# Mutating a nanobody against a bacterial GntR family transcriptional regulator

The target is a bacterial GntR family transcriptional regulator: MLLNISHVDGVPIYFQIAREIKHSIAVGSLRPGEQLPSVREIAAQITVNPNTVAKAYRELEAEGIVETRRGTGTFVSEQRVAISREERAQMVGKLIDRALDEANHLRMDKSELKRLFLERIRAFKRESEENREAGK

Starting nanobody, numbered sequentially along the chain: QVQLQESGGGLVQPGGSLRLSCAASGTRPIFFLMGWYRQAPGKERELVASIFSTGLTKYAESVEGRFTISRDNVKNTLYLQMNSLKPEDTAMYYCRDTLSGSWGQGTQVTVSS

Predicted structure:
């Protein structure tokens, strides 16, 4: 179960929003070149101050993850952003932890889990070969 | 093109429970930010709950503690578990994909003794 957006242990809300957007890009929910919802649309959807969402967008722009096109909106960067190896591992690791938590609730043993993960990794390699990484 | 279809509404007594489902289809494997909205007769549509692709959630104060939004990324399905239902929860319930702006057709929830 995931937590509500809130001030938790000094983690600012704008940071949580920025992290959610980075994560969404990593998992394919947001694609390169795609327009993000407006600051006001997100602020309304999660009932936070629009300035908080605007700060998240500015932080993402400073990192090169998104770009603002004057009069049009904010877009996921077309350019592949260099996310550190450790940051990528942390992002994927959190998703794996959630999968392992679910597997624990379903009482899957380690050998079944290992077989499942290897199967999924094999499928991942096929999708990577077909992926339109450069301009598709 | 994102298409959304709600189900699970119905008539229930106060204190009862319902689970709404929103089946999503399209070319996108995982949605960015989705939500449940509701609209009572004569009122404007209001946000009930929202959820990011990672499962981070936000609830309207009127439903916090009673409703639980969740999603199944494998089935591309959004859920709203509604417990301790009150007559004030009577409304047409809609799911929405924020990125596309798409809405479902809605499912009626009626809480009446």
């Amino acid at each position: 179960m995931l937590l509500n957006i809130s001030h938790v242990d000094g983690v600012p809300i704008y940071f949580q929003i920025a992290r959610e957007i980075k994560h969404s890009i990593a998992v394919g929910s947001l694609r390169p070149g795609e327009q993000l919802p407006s600051v006001r649309e997100i602020a309304a959807q999660i009932t936070v101050n629009p300035n908080t969402v605007a700060k998240a967008y500015r932080e993402l722009e400073a990192e090169g993850i998104v770009e603002t096109r004057r009069g049009t909106g904010t877009f996921v960067s077309e350019q592949r952003v260099a996310i550190s190896r450790e940051e990528r591992a942390q992002m994927v690791g959190k998703l794996i932890d959630r999968a392992l938590d679910e597997a624990n609730h379903l009482r899957m043993d380690k050998s079944e889990l290992k077989r499942l993960f290897l199967e999924r990794i094999r499928a991942f390699k096929r999708e990577s070969e077909e992926n339109r990484e450069a301009g598709k | 093109q994102v298409q959304l279809q709600e189900s699970g509404g119905g008539l229930v007594q106060p204190g009862g429970s319902l689970r709404l489902s929103c089946a999503a289809s399209g070319t996108r494997p995982i949605f960015f930010l989705m939500g449940w909205y509701r609209q009572a007769p004569g009122k404007e549509r209001e946000l009930v709950a929202s959820i990011f692709s990672t499962g981070l959630t936000k609830y309207a104060e009127s439903v916090e503690g009673r409703f639980t939004i969740s999603r199944d990324n494998v089935k591309n399905t959004l859920y709203l578990q509604m417990n301790s239902l009150k007559p004030e929860d009577t409304a047409m319930y809609y799911c929405r994909d924020t990125l596309s702006g798409s809405w479902g057709q809605g499912t009626q929830v009626t809480v009446s003794s």

All structures and binding outcomes here come from computation, not measurement.

## F31L

Binder F31, in CDR1, hydrogen-bonds to target S29 through its backbone. If F31L goes ahead, the mutant is predicted to match the starting design, which remains the current lead. L31 only grazes S29, suggesting that the aromatic ring adds little.

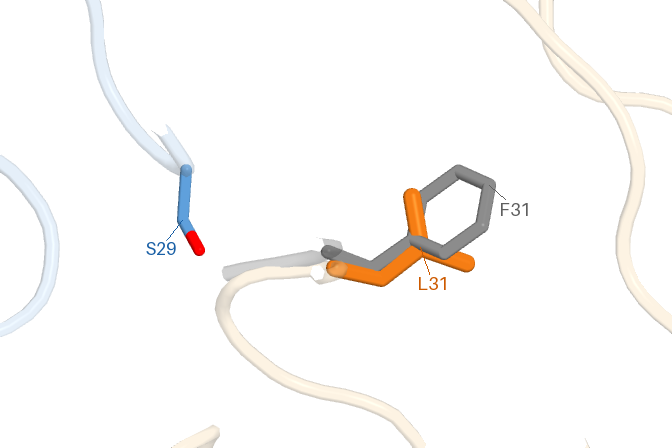
F31L beside target S29, with the old side chain in gray, the new one in orange and the target in blue. In every panel, a dashed line is a polar contact in that particular model; the text goes by what most predictions agree on, which may be fewer bonds.

## K58N

In CDR2, binder K58 rests against target I46. The predicted effect of K58N is stronger binding, so it becomes the current lead. N58 still touches I46 and adds hydrogen bonds to that residue's backbone and to target T47. A short amide probably meets these polar groups more easily than a long, flexible lysine.

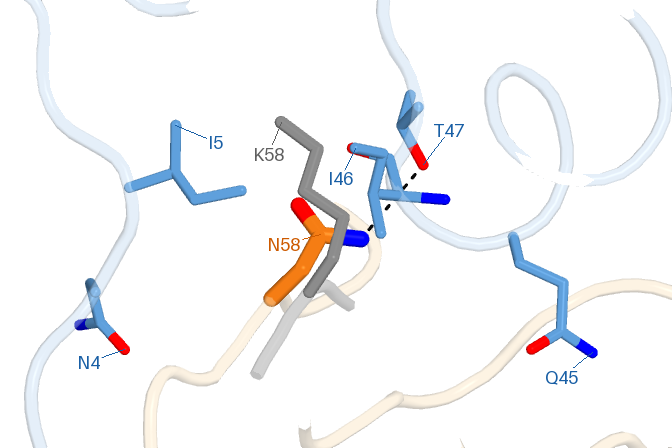
K58N with target Q45, I46 and T47.

## T54S

Binder T54, in CDR2, hydrogen-bonds to target E20 and packs against E20 and H23. The T54S mutant shows improved predicted binding and is carried forward. S54 keeps the hydrogen bond and the H23 contact but no longer packs against E20, and binder T27 loses its backbone bond to target R31. The hydroxyl may be the useful part, with threonine's methyl a poor fit.

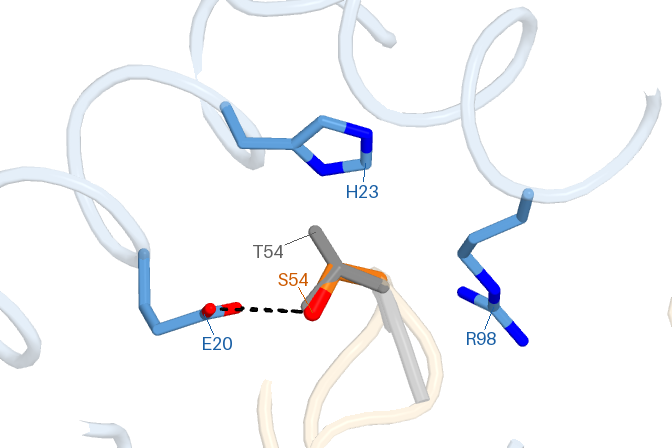
T54S with target E20 and H23.

## S53A and L99P

Binder S53 (CDR2) hydrogen-bonds to target H23 and S24, while binder L99 (CDR3) lies against target L30 and P37. Mutated to alanine and proline, the design is predicted to underperform the current lead and is dropped. A53 loses those hydrogen bonds, and P99 reaches only P37. Either loss could be responsible, as could proline's constraint on the loop.

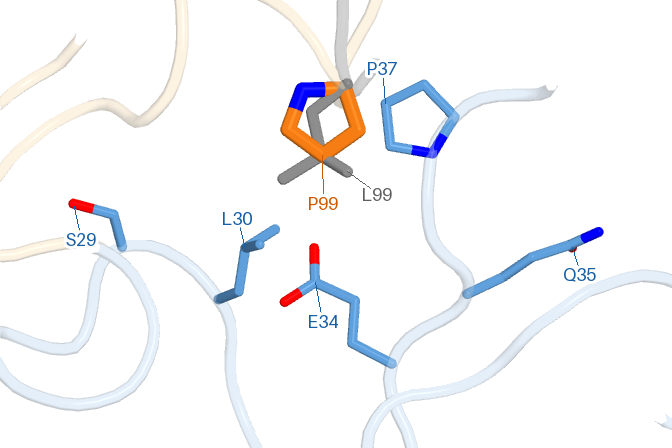
L99P with target L30 and P37.

## L99M

This time binder L99, which covers target L30 and P37, changes alone. With L99M, computed binding comes out about equal to the current lead, so leucine stays. M99 touches the same residues, although binder S50 stops packing against target Q45. The patch seems to accept either hydrophobic side chain.

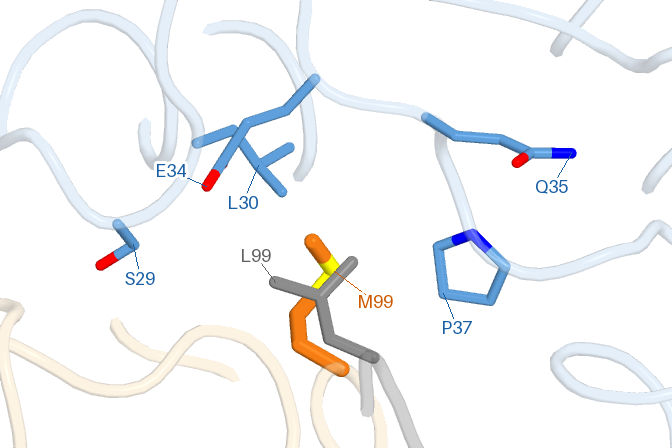
L99M with target L30, E34 and P37.

## N58H and Y59H

In the current lead's CDR2, N58 contacts target I5 and I46 and hydrogen-bonds to T47, while Y59 merely brushes target N4. With histidine at both positions, the binder is predicted to grip the target better, and both mutations are kept.

H58 packs against target I46 and T47, hydrogen-bonding to the I46 backbone and to T47. H59 stays marginal. Elsewhere, binder T27 regains its bond to target R31, and binder L33 leaves I46. A ring that offers both packing and hydrogen bonding makes H58 a plausible explanation, but neither mutation is tested alone.

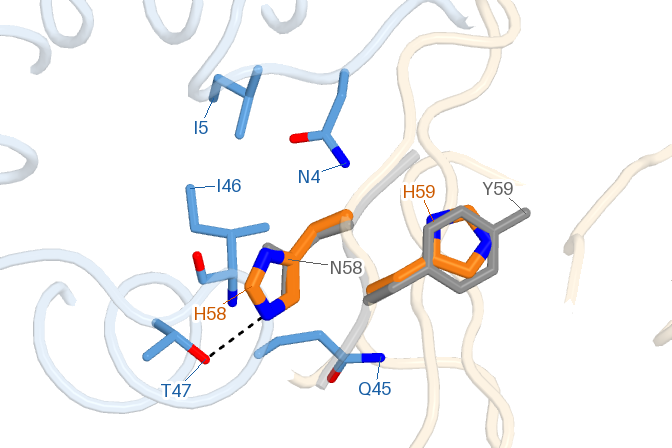
N58H and Y59H with target N4, I46 and T47.

## F32H

Binder F32, in CDR1, nestles among target I21, S24, L30, P37 and I42. If F32H goes ahead, the current lead is expected to be the better binder by far, so phenylalanine stays. The mutant cannot be placed reliably on the target, leaving no new contacts to interpret. Burying a polar imidazole in this mostly hydrophobic pocket is probably costly.

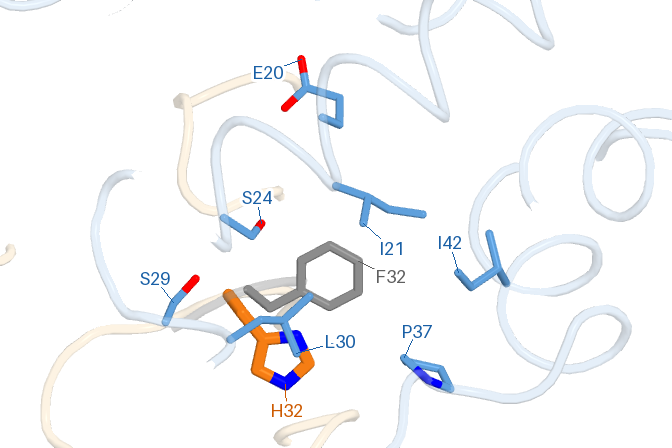
F32H with target I21, S24, L30, P37 and I42.

## S53T and L99M

Binder S53 hydrogen-bonds to target H23 and S24, and binder L99 sits on target L30 and P37. The modelled effect of S53T with L99M is stronger binding, making this mutant the current lead.

T53 keeps the S24 bond, trades H23 for target S29 and also packs against S29. M99 preserves leucine's contacts. In CDR1, I30 shifts from target V27 to S29, R28 stops packing against S29, and T27 loses its bond to target R31. Since L99M alone is neutral in an earlier background, S53T is the likelier contributor, perhaps by adding packing while retaining a hydroxyl.

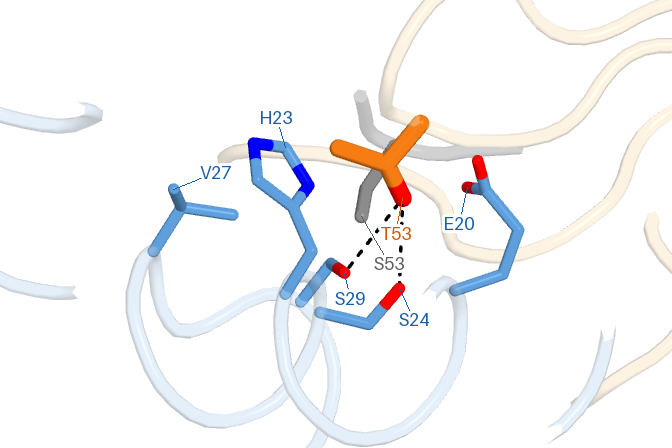
S53T with target H23, S24 and S29.

## R28A and S50G

Binder R28 (CDR1) forms a salt bridge with target E34 and hydrogen-bonds to the S29 backbone, though it sits near the target's positively charged R31. Binder S50 (CDR2) bonds to the backbone of target Q45. The double mutant shows greatly reduced predicted binding and is discarded.

A28 only skims R31, G50 has no lasting contact, and binder R96 loses its salt bridge to target E41. These losses apparently outweigh any relief of charge repulsion, though the two mutations' effects cannot be separated.

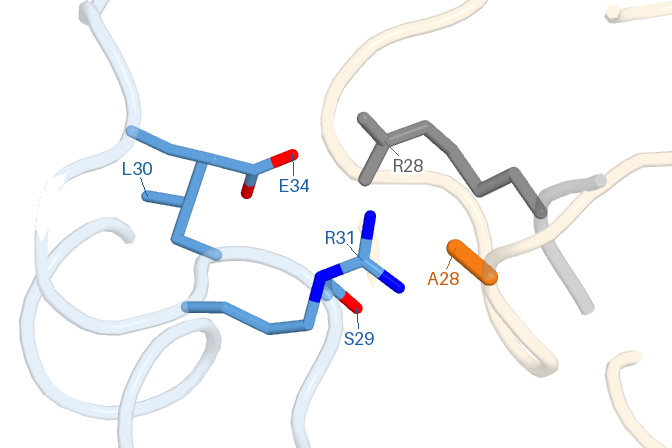
R28A with target S29, R31 and E34.

## S54L

Binder S54 hydrogen-bonds to target E20 and leans on H23. Set against the current lead, S54L falls short in predicted binding and is not kept. L54 packs against target R19, E20 and H23, but bonds to E20 only through its backbone.

Binder T27, I30 and G55 gain contacts, while binder L56 and T57 lose interactions with target L3, and framework Y37 loses its hydrogen bond to target Q45. The bulkier side chain may push CDR2 out of position.

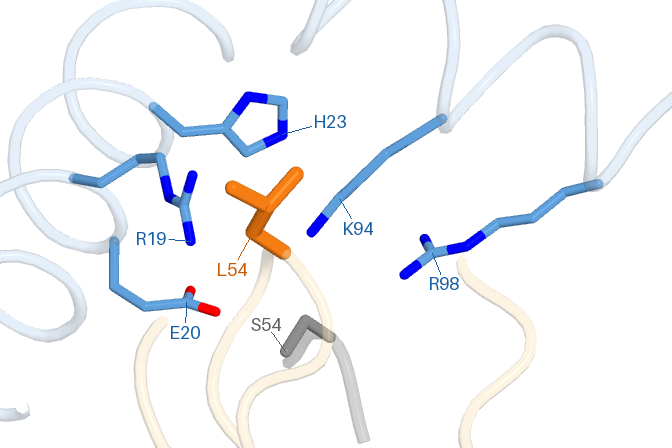
S54L with target R19, E20 and H23.

## S54T and G55S

Binder S54 engages target E20 and H23, and its neighbor G55 hardly reaches target L2 and L3. With S54T and G55S, computed binding comes out far weaker than for the current lead, so neither is adopted.

T54 keeps serine's contacts, S55 bonds to E20, and binder T27 regains target R31. However, binder F32 loses target I42, and binder H58 loses its bond to the target I46 backbone. Threonine has already compared poorly with serine at 54, and replacing glycine may also strain the turn, but each mutation's share is unknown.

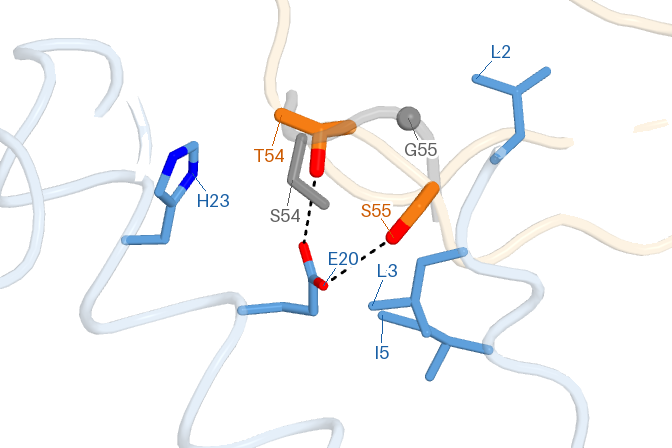
S54T and G55S with target L2, L3, E20 and H23.

## S54N

Binder S54, the partner of target E20 and H23, now becomes asparagine. With S54N, the binder is predicted to hold the target less well, so serine stays. N54 touches H23 but uses its backbone to bond to E20. Binder T27 and L56 gain contacts, while binder F32 loses target I42 and binder Y37 loses its bond to target Q45. Even a polar side chain seems unwelcome here if it is larger than serine.

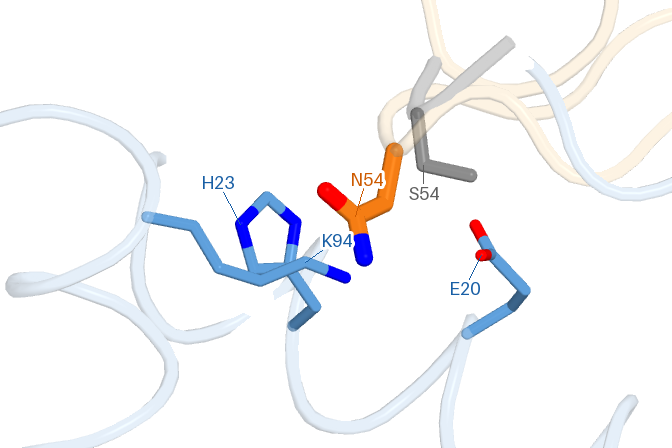
S54N with target E20 and H23.

## F31Y

In the current lead, F31 makes only glancing contact with target S29. If F31Y goes ahead, predicted binding is about the same, so the mutation is not kept. Y31 is just as peripheral, which probably explains the tolerance. New contacts from binder T27, L56 and M99 bring no evident benefit.

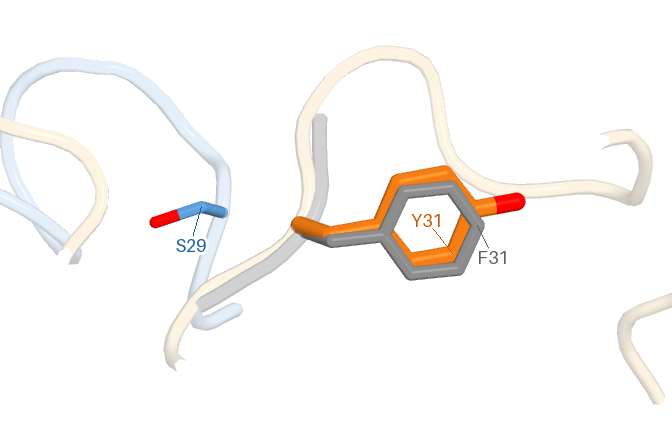
F31Y with target S29.

## F32L

Binder F32 occupies the pocket formed by target I21, S24, L30, P37 and I42. The expected effect of F32L is weaker binding, and the current lead stands. L32 reaches only L30 and P37. Binder I30 and L33 pick up contacts, while binder Y37 loses its bond to target Q45. Leucine suits the pocket's hydrophobic character better than histidine does, but it appears too small to fill the space.

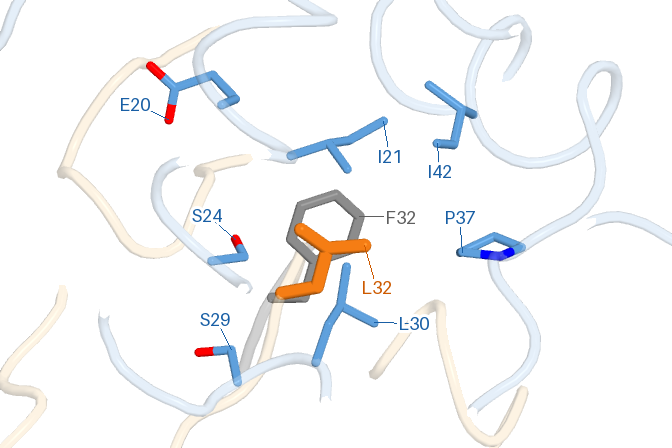
F32L with target I21, S24, L30, P37 and I42.

## F31L and F52D

Binder F31 scarcely meets target S29, whereas binder F52, in CDR2, packs against target E20 and I46. The F31L/F52D mutant shows sharply reduced predicted binding and is rejected. No dependable bound structure emerges. F31L alone is neutral in the starting design, so suspicion falls on F52D, which would remove a packing ring and put a negative charge beside E20.

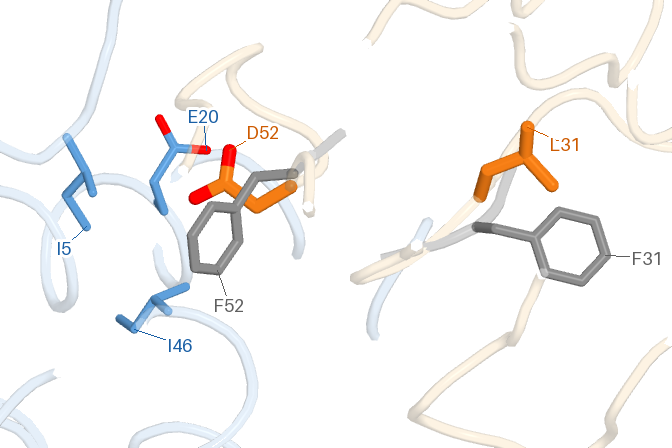
F52D and F31L laid onto the earlier design's pose, with target I5, E20 and I46.

## The final design

The best design carries S53T, T54S, K58H, Y59H and L99M. It is predicted to bind far better than the start, and its interface is modelled with confidence.

Final sequence: QVQLQESGGGLVQPGGSLRLSCAASGTRPIFFLMGWYRQAPGKERELVASIFTSGLTHHAESVEGRFTISRDNVKNTLYLQMNSLKPEDTAMYYCRDTMSGSWGQGTQVTVSS

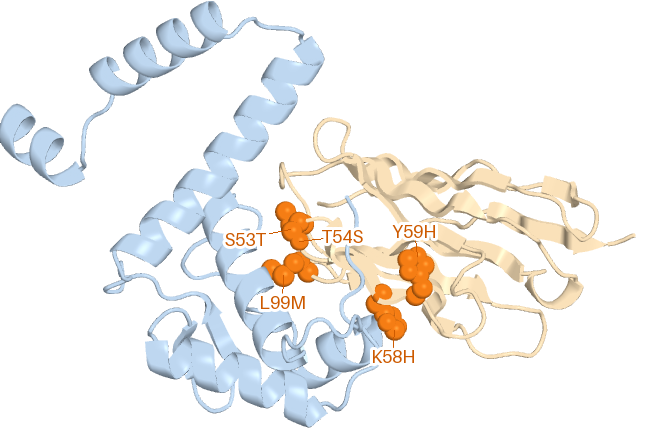
The final complex, with the target in pale blue, the binder in pale orange and the side chains that differ from the start as orange spheres.

## What this target wants from a binder

The predictions favor a hydrophobic center: binder F32 in the pocket around target I21, L30 and I42, binder F52 against target I46, and leucine or methionine at binder 99 over target L30 and P37.

Around it, they favor closely fitting polar side chains: threonine at binder 53 for target S24 and S29, serine at 54 for target E20, and a hydrogen-bonding residue at 58 for target I46 and T47, with H58 alongside H59 faring best. The final model also has salt bridges from binder R28 and R96 to target E34 and E41, backbone pairing of binder T57 with target L3 and I5, and hydrogen bonds from binder Y37, S50 and T98 to target Q45, though none of these is tested alone. Binder position 31 tolerates leucine or tyrosine.

The predictions argue against a smaller or polar residue at 32, anything larger than serine at 54 and, probably, an acid at 52. They also disfavor the pairs S53A/L99P, R28A/S50G and S54T/G55S.